The target is a putative thioredoxin from leotiomyceta, with the sequence: MSVETENAVLPPHIAHSHGPSTSDQALSTEKSQEALFARLTELVKEAPVTLFMKGTPKSPVCRFSRRIVRVLNDHKIMYSYFNVLSDEDVRVGLKAFGEWPTFPQLWVEGELVGGLDIVKEEFSSNPSFLNQHSREENTA

The starting antibody Fv, its heavy chain (HC) and light chain (LC) each numbered sequentially, is: VH: QVQLVQSGAEVKKPGASVKVSCKAFGYTFTDYIMHWVRQAPGQGLEWVGWIIPYDGDTNYAQKFQGRVTMTRDTSISTAYMELSRLRSDDTAVYYCARTENSSRYIDIWGQGTMVTVSS VL: DIQMTQSPSSVSASVGDRVTIACRASESIKRYFNWYQQRPGKAPQLLIYAASRLYSGVPSRFSGSGSGTDFTLTINSLQPEDFATYYCQQVYKMRYTFGGGTKLEIK

Modelled complex:
Amino acid sequence: MSVETENAVLPPHIAHSHGPSTSDQALSTEKSQEALFARLTELVKEAPVTLFMKGTPKSPVCRFSRRIVRVLNDHKIMYSYFNVLSDEDVRVGLKAFGEWPTFPQLWVEGELVGGLDIVKEEFSSNPSFLNQHSREENTA
Amino acid sequence: QVQLVQSGAEVKKPGASVKVSCKAFGYTFTDYIMHWVRQAPGQGLEWVGWIIPYDGDTNYAQKFQGRVTMTRDTSISTAYMELSRLRSDDTAVYYCARTENSSRYIDIWGQGTMVTVSS
Amino acid sequence: DIQMTQSPSSVSASVGDRVTIACRASESIKRYFNWYQQRPGKAPQLLIYAASRLYSGVPSRFSGSGSGTDFTLTINSLQPEDFATYYCQQVYKMRYTFGGGTKLEIK
């Protein structure tokens, strides 16, 4: 299952052109943790910015997911998303893989940045936070 | 008014088990992680573990693996910590404490439950 | 698990003094770091989160700094109610750990 891109200004089709989600299913049984972590490594790196959330940007399930979507949209960040409620292996596995137990989780270039309060703090204290992923162009 | 109310003091013999309860008031129980932190008399704070009430997932400090079980009942907004095979050095005040799911700090603590283990 | 080492274990000071307490992590925890105050007979209370952010209602004489492995808590112009024990905490990994505490006593 692949991530999908969401932003009000960008067309959403980039991440979902019939994603051939190579659904060569992660082999979740025998060496299941190794296979799962290999899949998660690929998943968190598939897009430059990925929001792992409960629900979707258009229909967030929990208030923390709703709020982080608003923060990202207010700053015009281009991001892909993954609804963790749609894939139990990803939901459970990301808690161990990222060493943090709650959602939403924002991952940037394969590294966990944090959830809602960390992302809000970064925007308030760092004017250049995620600038290279913003639609607001005027960078050289 | 947000608060965490814990069960009363316990006196136990070595080898027994104890189960401490923590009832949440004034907030959405499943939006917060519940931590358990203990403090032996005159000593520092020691993190025991956490439970996520939303889905029941737990994580325990290594020294308590195999002796602690954390559970919850979301219908009554109550978390539980059970510690088995008690020793005299388990004598401590046990606190429950909460962290909002999206944050990384404890904002509200229960009043503490004294557990005394003595022969 | 990440070890948090506090120093000093105790400090004596007078009202009006400036006091600095240190905490070191065994590996980088970035700014995922908190300070708590515990007055005698009471549950701990949050003072500072994210290494330097004052929690709501905390007096401005408290300040925190640091990132990575080395962190400090500073109390400017010590007040009588500040005589308490202070704990640092890492929240970078999901198994939290506390420092051993620093007892601040009246001189």

All structures and binding outcomes described here are computed predictions rather than measurements.

The first candidate carries LC K93→G in CDR-L3 and is predicted to bind more weakly than the starting design, which serves as the reference. The lysine rests against target E99 and forms a salt bridge with it. Glycine offers neither charge nor a side chain, and the candidate has no reliably modelled pose.

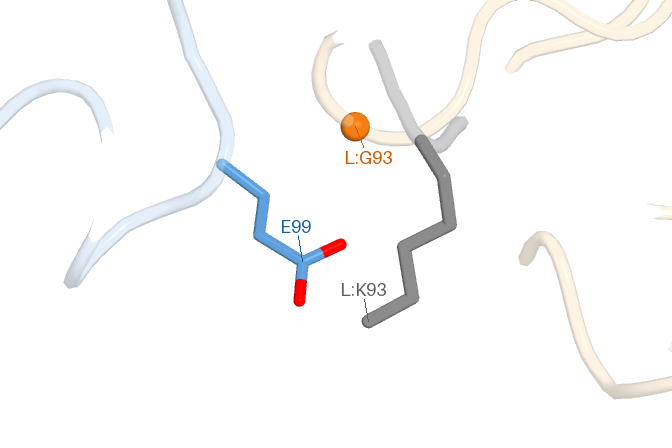
LC K93→G beside target E99, with the old side chain in gray, the new residue in orange and the target in blue. Only one of the repeated predictions is pictured each time, with dashes for its possible hydrogen bonds; the discussion ignores those that don't recur across predictions.

With HC R104→T in CDR-H3, predicted binding suffers greatly. The arginine lies against target W100, whose aromatic ring suits a long, positively charged neighbour. Threonine is probably too short to substitute, although its placement is uncertain.

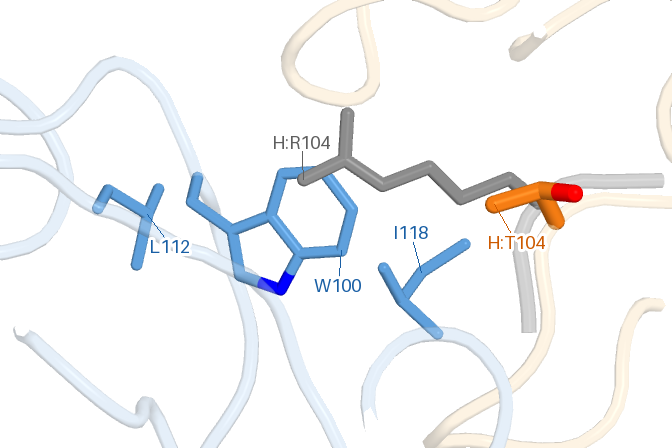
HC R104→T with target W100, L112 and I118.

The affinity of the HC S102→F candidate is estimated to be lower than that of the reference. This CDR-H3 serine fits against target F64 and L116, while its backbone hydrogen-bonds to that of target D117. A phenyl ring may crowd the site, but no dependable pose confirms this.

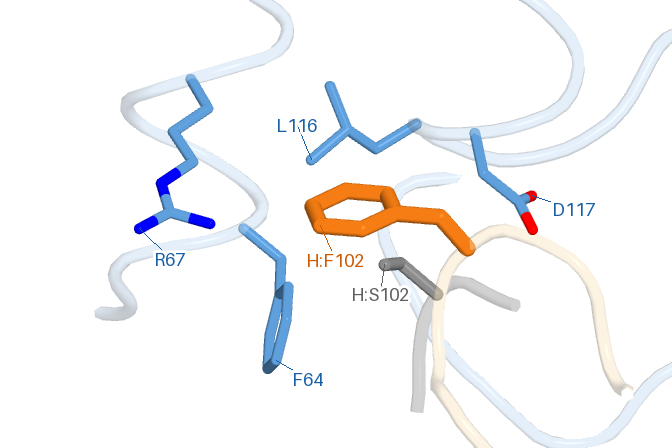
HC S102→F, laid onto the reference pose, with target F64, R67, L116 and D117.

Combining HC D31→G in CDR-H1 with HC Y54→F in CDR-H2 gives a candidate expected to bind more weakly than the reference. The aspartate forms a salt bridge with target R63 and contacts target F64, whereas the tyrosine only grazes target K54. Losing the charge pair is a plausible cause, but the new pose is uncertain and the two effects cannot be separated.

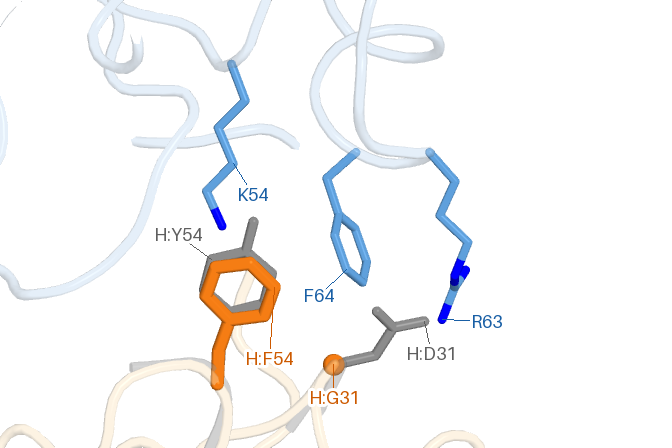
HC D31→G and HC Y54→F, laid onto the reference pose, with target K54, R63 and F64.

When HC N101→V and HC S102→G are made together, modelled binding declines. In the reference, the asparagine contacts target F64 and T102 and makes a backbone hydrogen bond to the latter. A branched valine followed by a flexible glycine might disturb this stretch of CDR-H3, though the candidate cannot be placed well enough to tell.

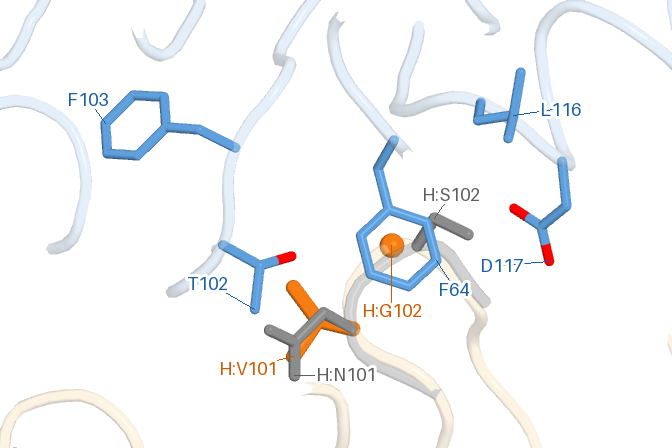
HC N101→V and HC S102→G, laid onto the reference pose, with target F64, T102, L116 and D117.

For HC R104→N, estimated affinity falls below that of the reference. Asparagine is polar but lacks the reach and charge that arginine presents to target W100. No trustworthy pose emerges, so the loss of that contact remains an inference.

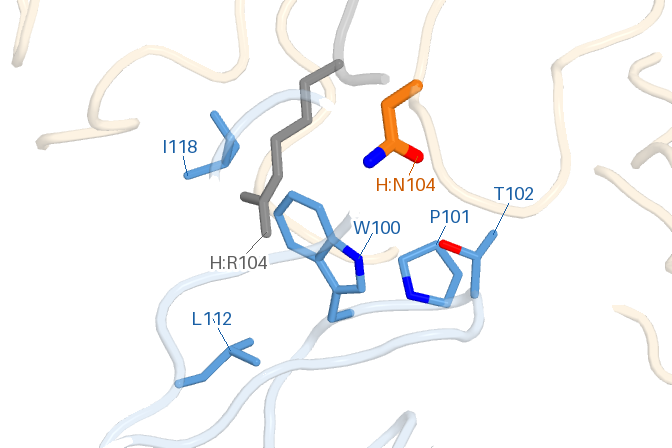
HC R104→N with target W100, P101, T102, L112 and I118.

A candidate bearing HC R104→H is predicted to bind far more weakly than the reference. Histidine could in principle stack on target W100, but it is shorter than arginine and mostly uncharged at neutral pH. Its position is unresolved, and a ring alone appears insufficient.

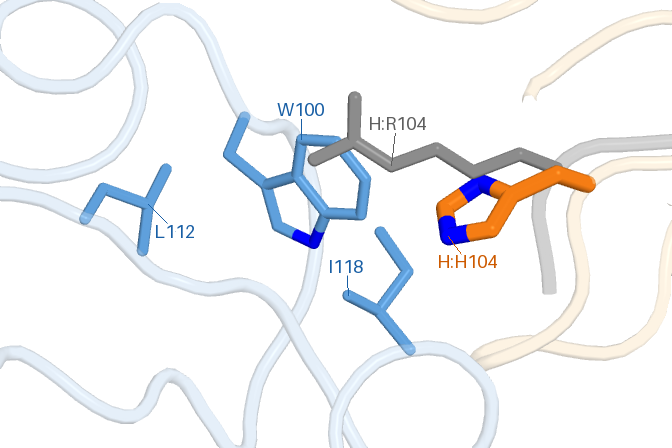
HC R104→H with target W100, L112 and I118.

With HC Y54→D, predicted binding improves greatly. Where the tyrosine hardly meets target K54, the aspartate forms a salt bridge with it. HC D55 and D57 already face target R91 and K95, so a third carboxylate in CDR-H2 probably matches this basic patch more fully. Although the backbone hydrogen bond between LC M94 and target E99 is lost, this candidate becomes the reference.

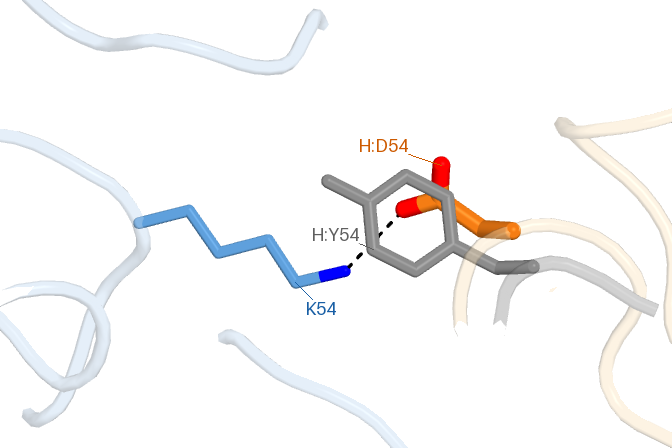
HC Y54→D with target K54.

The affinity of the HC D55→W candidate is estimated to be lower than that of the new reference. Tryptophan keeps contact with target R91 and reaches target L85, but gives up the salt bridges to target R91 and K95. Charge pairing seems to matter more here than added surface, even though LC Y32 also gains contact with target W100.

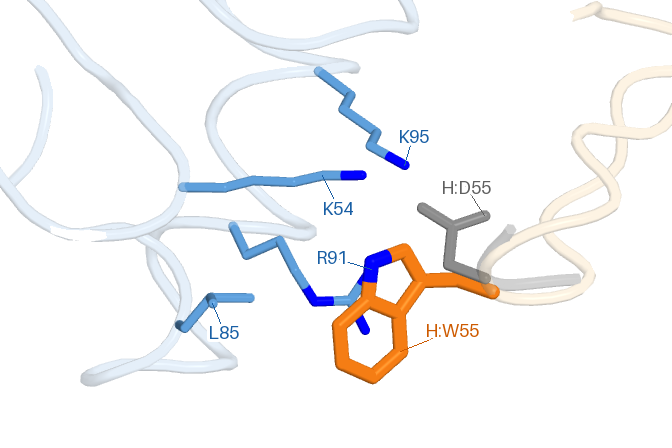
HC D55→W with target K54, L85, R91 and K95.

The replacement HC E100→A in CDR-H3 yields a candidate expected to bind much more weakly than the reference. Glutamate forms a salt bridge with target R63 and lies against target F64, while alanine holds no consistent contact. The penalty probably reflects the loss of both charge and reach.

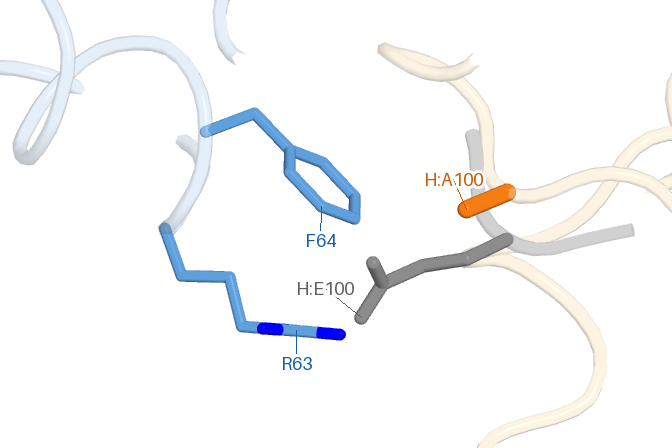
HC E100→A with target R63 and F64.

In the case of HC S102→I, computed binding suffers. Isoleucine retains the contacts with target F64 and L116 and adds target P104, while LC R53 gains packing against target E121. The backbone hydrogen bond to target D117 disappears, however, suggesting that extra bulk shifts the loop away from a useful polar contact.

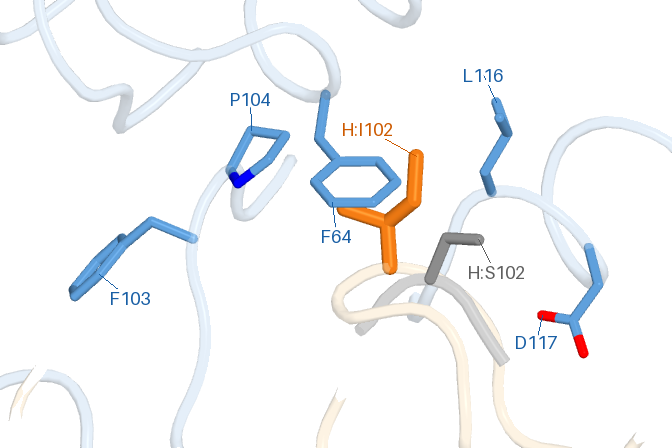
HC S102→I with target F64, P104, L116 and D117.

With HC D54→Y and HC S103→G together, affinity is estimated to be far below that of the reference, and the pose is uncertain. The first replacement removes the carboxylate paired with target K54, and the second removes a CDR-H3 serine that only brushes target D117. The earlier comparison of tyrosine and aspartate suggests that the reversion could explain the decline, while the effect of the glycine is unknown.

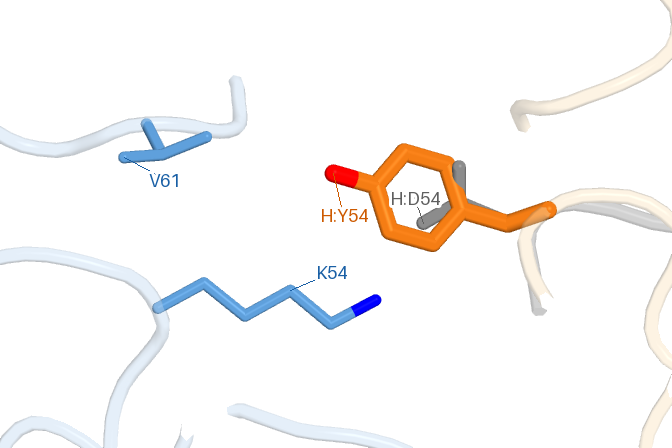
HC D54→Y, laid onto the reference pose, with target K54 and V61.

A candidate combining HC R104→Q with LC Y32→M in CDR-L1 is predicted to bind more weakly than the reference. Glutamine still meets target W100, but without a positive charge, and methionine contacts the same residue whereas the tyrosine lies against target I118. Elsewhere, LC R53 gains packing against target E121 and HC D57 loses a salt bridge to target R91. Neither replacement can be singled out as the cause.

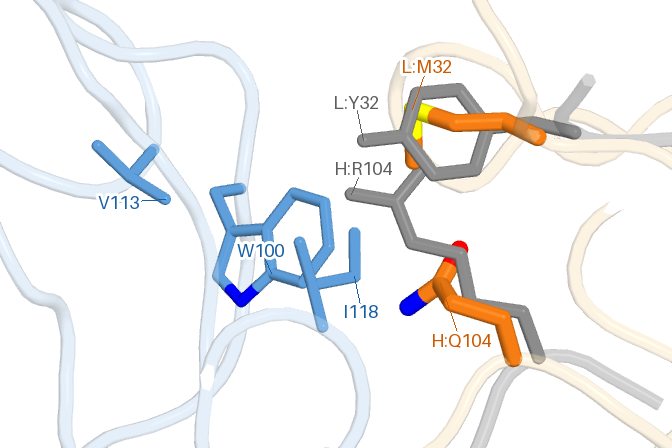
HC R104→Q and LC Y32→M with target W100, V113 and I118.

With LC M94→L in CDR-L3, modelled binding improves, and this candidate becomes the reference. Both side chains lie against target E99, W100 and P101, so the local contacts do not explain the gain, though the less flexible leucine may fit more readily. Elsewhere, HC S102 gains packing against target D117, and LC Y32 shifts from target I118 to W100.

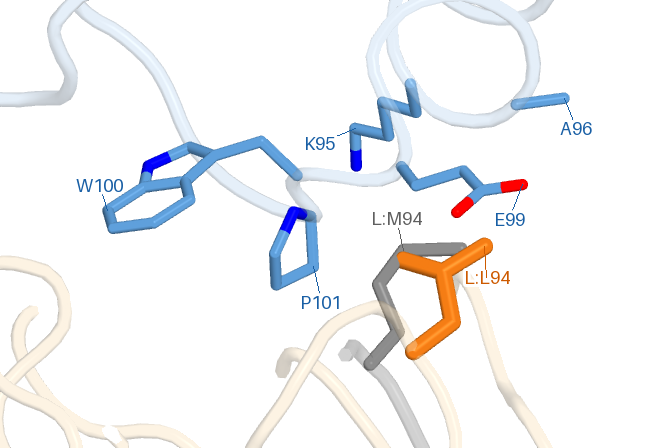
LC M94→L with target E99, W100 and P101.

On this background, the affinity of the HC R104→T candidate is estimated to be lower than that of the reference. Threonine only skims target W100 and I118, and neighbouring contacts rearrange. The backbone hydrogen bond to target T102 passes from HC N101 to S102, the hydrogen bond to target D117 passes from HC S102 to S103, and HC S102 leaves target F64. Arginine may therefore help to position the whole loop as well as covering the tryptophan.

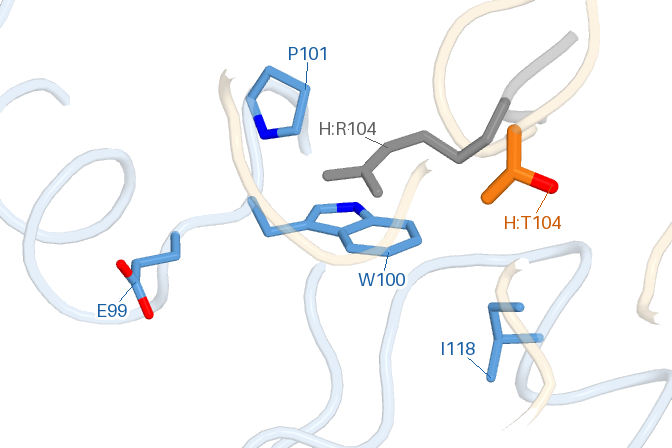
HC R104→T with target E99, W100, P101 and I118.

Pairing HC P53→L in CDR-H2 with LC Y32→F gives a candidate predicted to bind more strongly than the reference, and both replacements are kept. Neither proline nor leucine at HC 53 consistently touches the target. Phenylalanine preserves the tyrosine's contact with target W100 and adds target I118, a hydrophobic pair that may suit a ring without a hydroxyl. An indirect effect of the leucine on CDR-H2 is also possible, so the gain cannot be assigned to either alone.

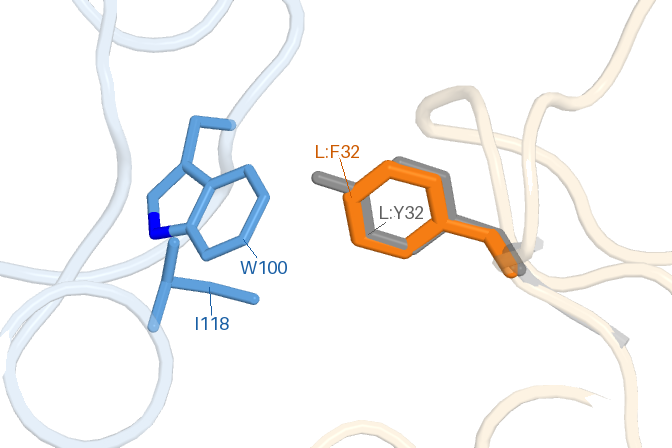
LC Y32→F with target W100 and I118.

The best design overall carries HC P53→L, HC Y54→D, LC Y32→F and LC M94→L. Its interface is modelled with confidence, and it is predicted to bind far more strongly than the start. Its sequence is: VH: QVQLVQSGAEVKKPGASVKVSCKAFGYTFTDYIMHWVRQAPGQGLEWVGWIILDDGDTNYAQKFQGRVTMTRDTSISTAYMELSRLRSDDTAVYYCARTENSSRYIDIWGQGTMVTVSS VL: DIQMTQSPSSVSASVGDRVTIACRASESIKRFFNWYQQRPGKAPQLLIYAASRLYSGVPSRFSGSGSGTDFTLTINSLQPEDFATYYCQQVYKLRYTFGGGTKLEIK

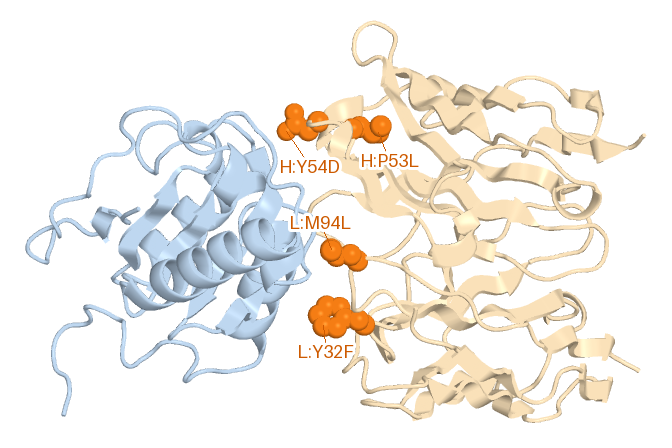
The final complex, with the target in pale blue, the binder in pale orange and the side chains that differ from the start as orange spheres.

Against this target, the predictions favor acidic side chains facing the basic residues: aspartates at HC 54, 55 and 57 for target K54, R91 and K95, and at HC 31 for target R63. Glutamate is strongly preferred to alanine at HC 100, although in the final model it contacts target F64 and sits near the like charge of target D117 without bridging to target R63. Lysine is preferred to glycine at LC 93, beside target E99.

Around target W100, P101 and I118, the models favor a long cationic arginine at HC 104, leucine at LC 94 and, at least alongside HC L53, phenylalanine at LC 32. HC I33, W50 and I52 add packing against target P101 and T102, though alternatives there are untested. Near target F64, T102 and D117, the favored design keeps the compact, polar HC N101 and S102. The predictions argue against adding bulk at HC 102, shortening HC R104, or trading the salt bridges of CDR-H2 for aromatic surface.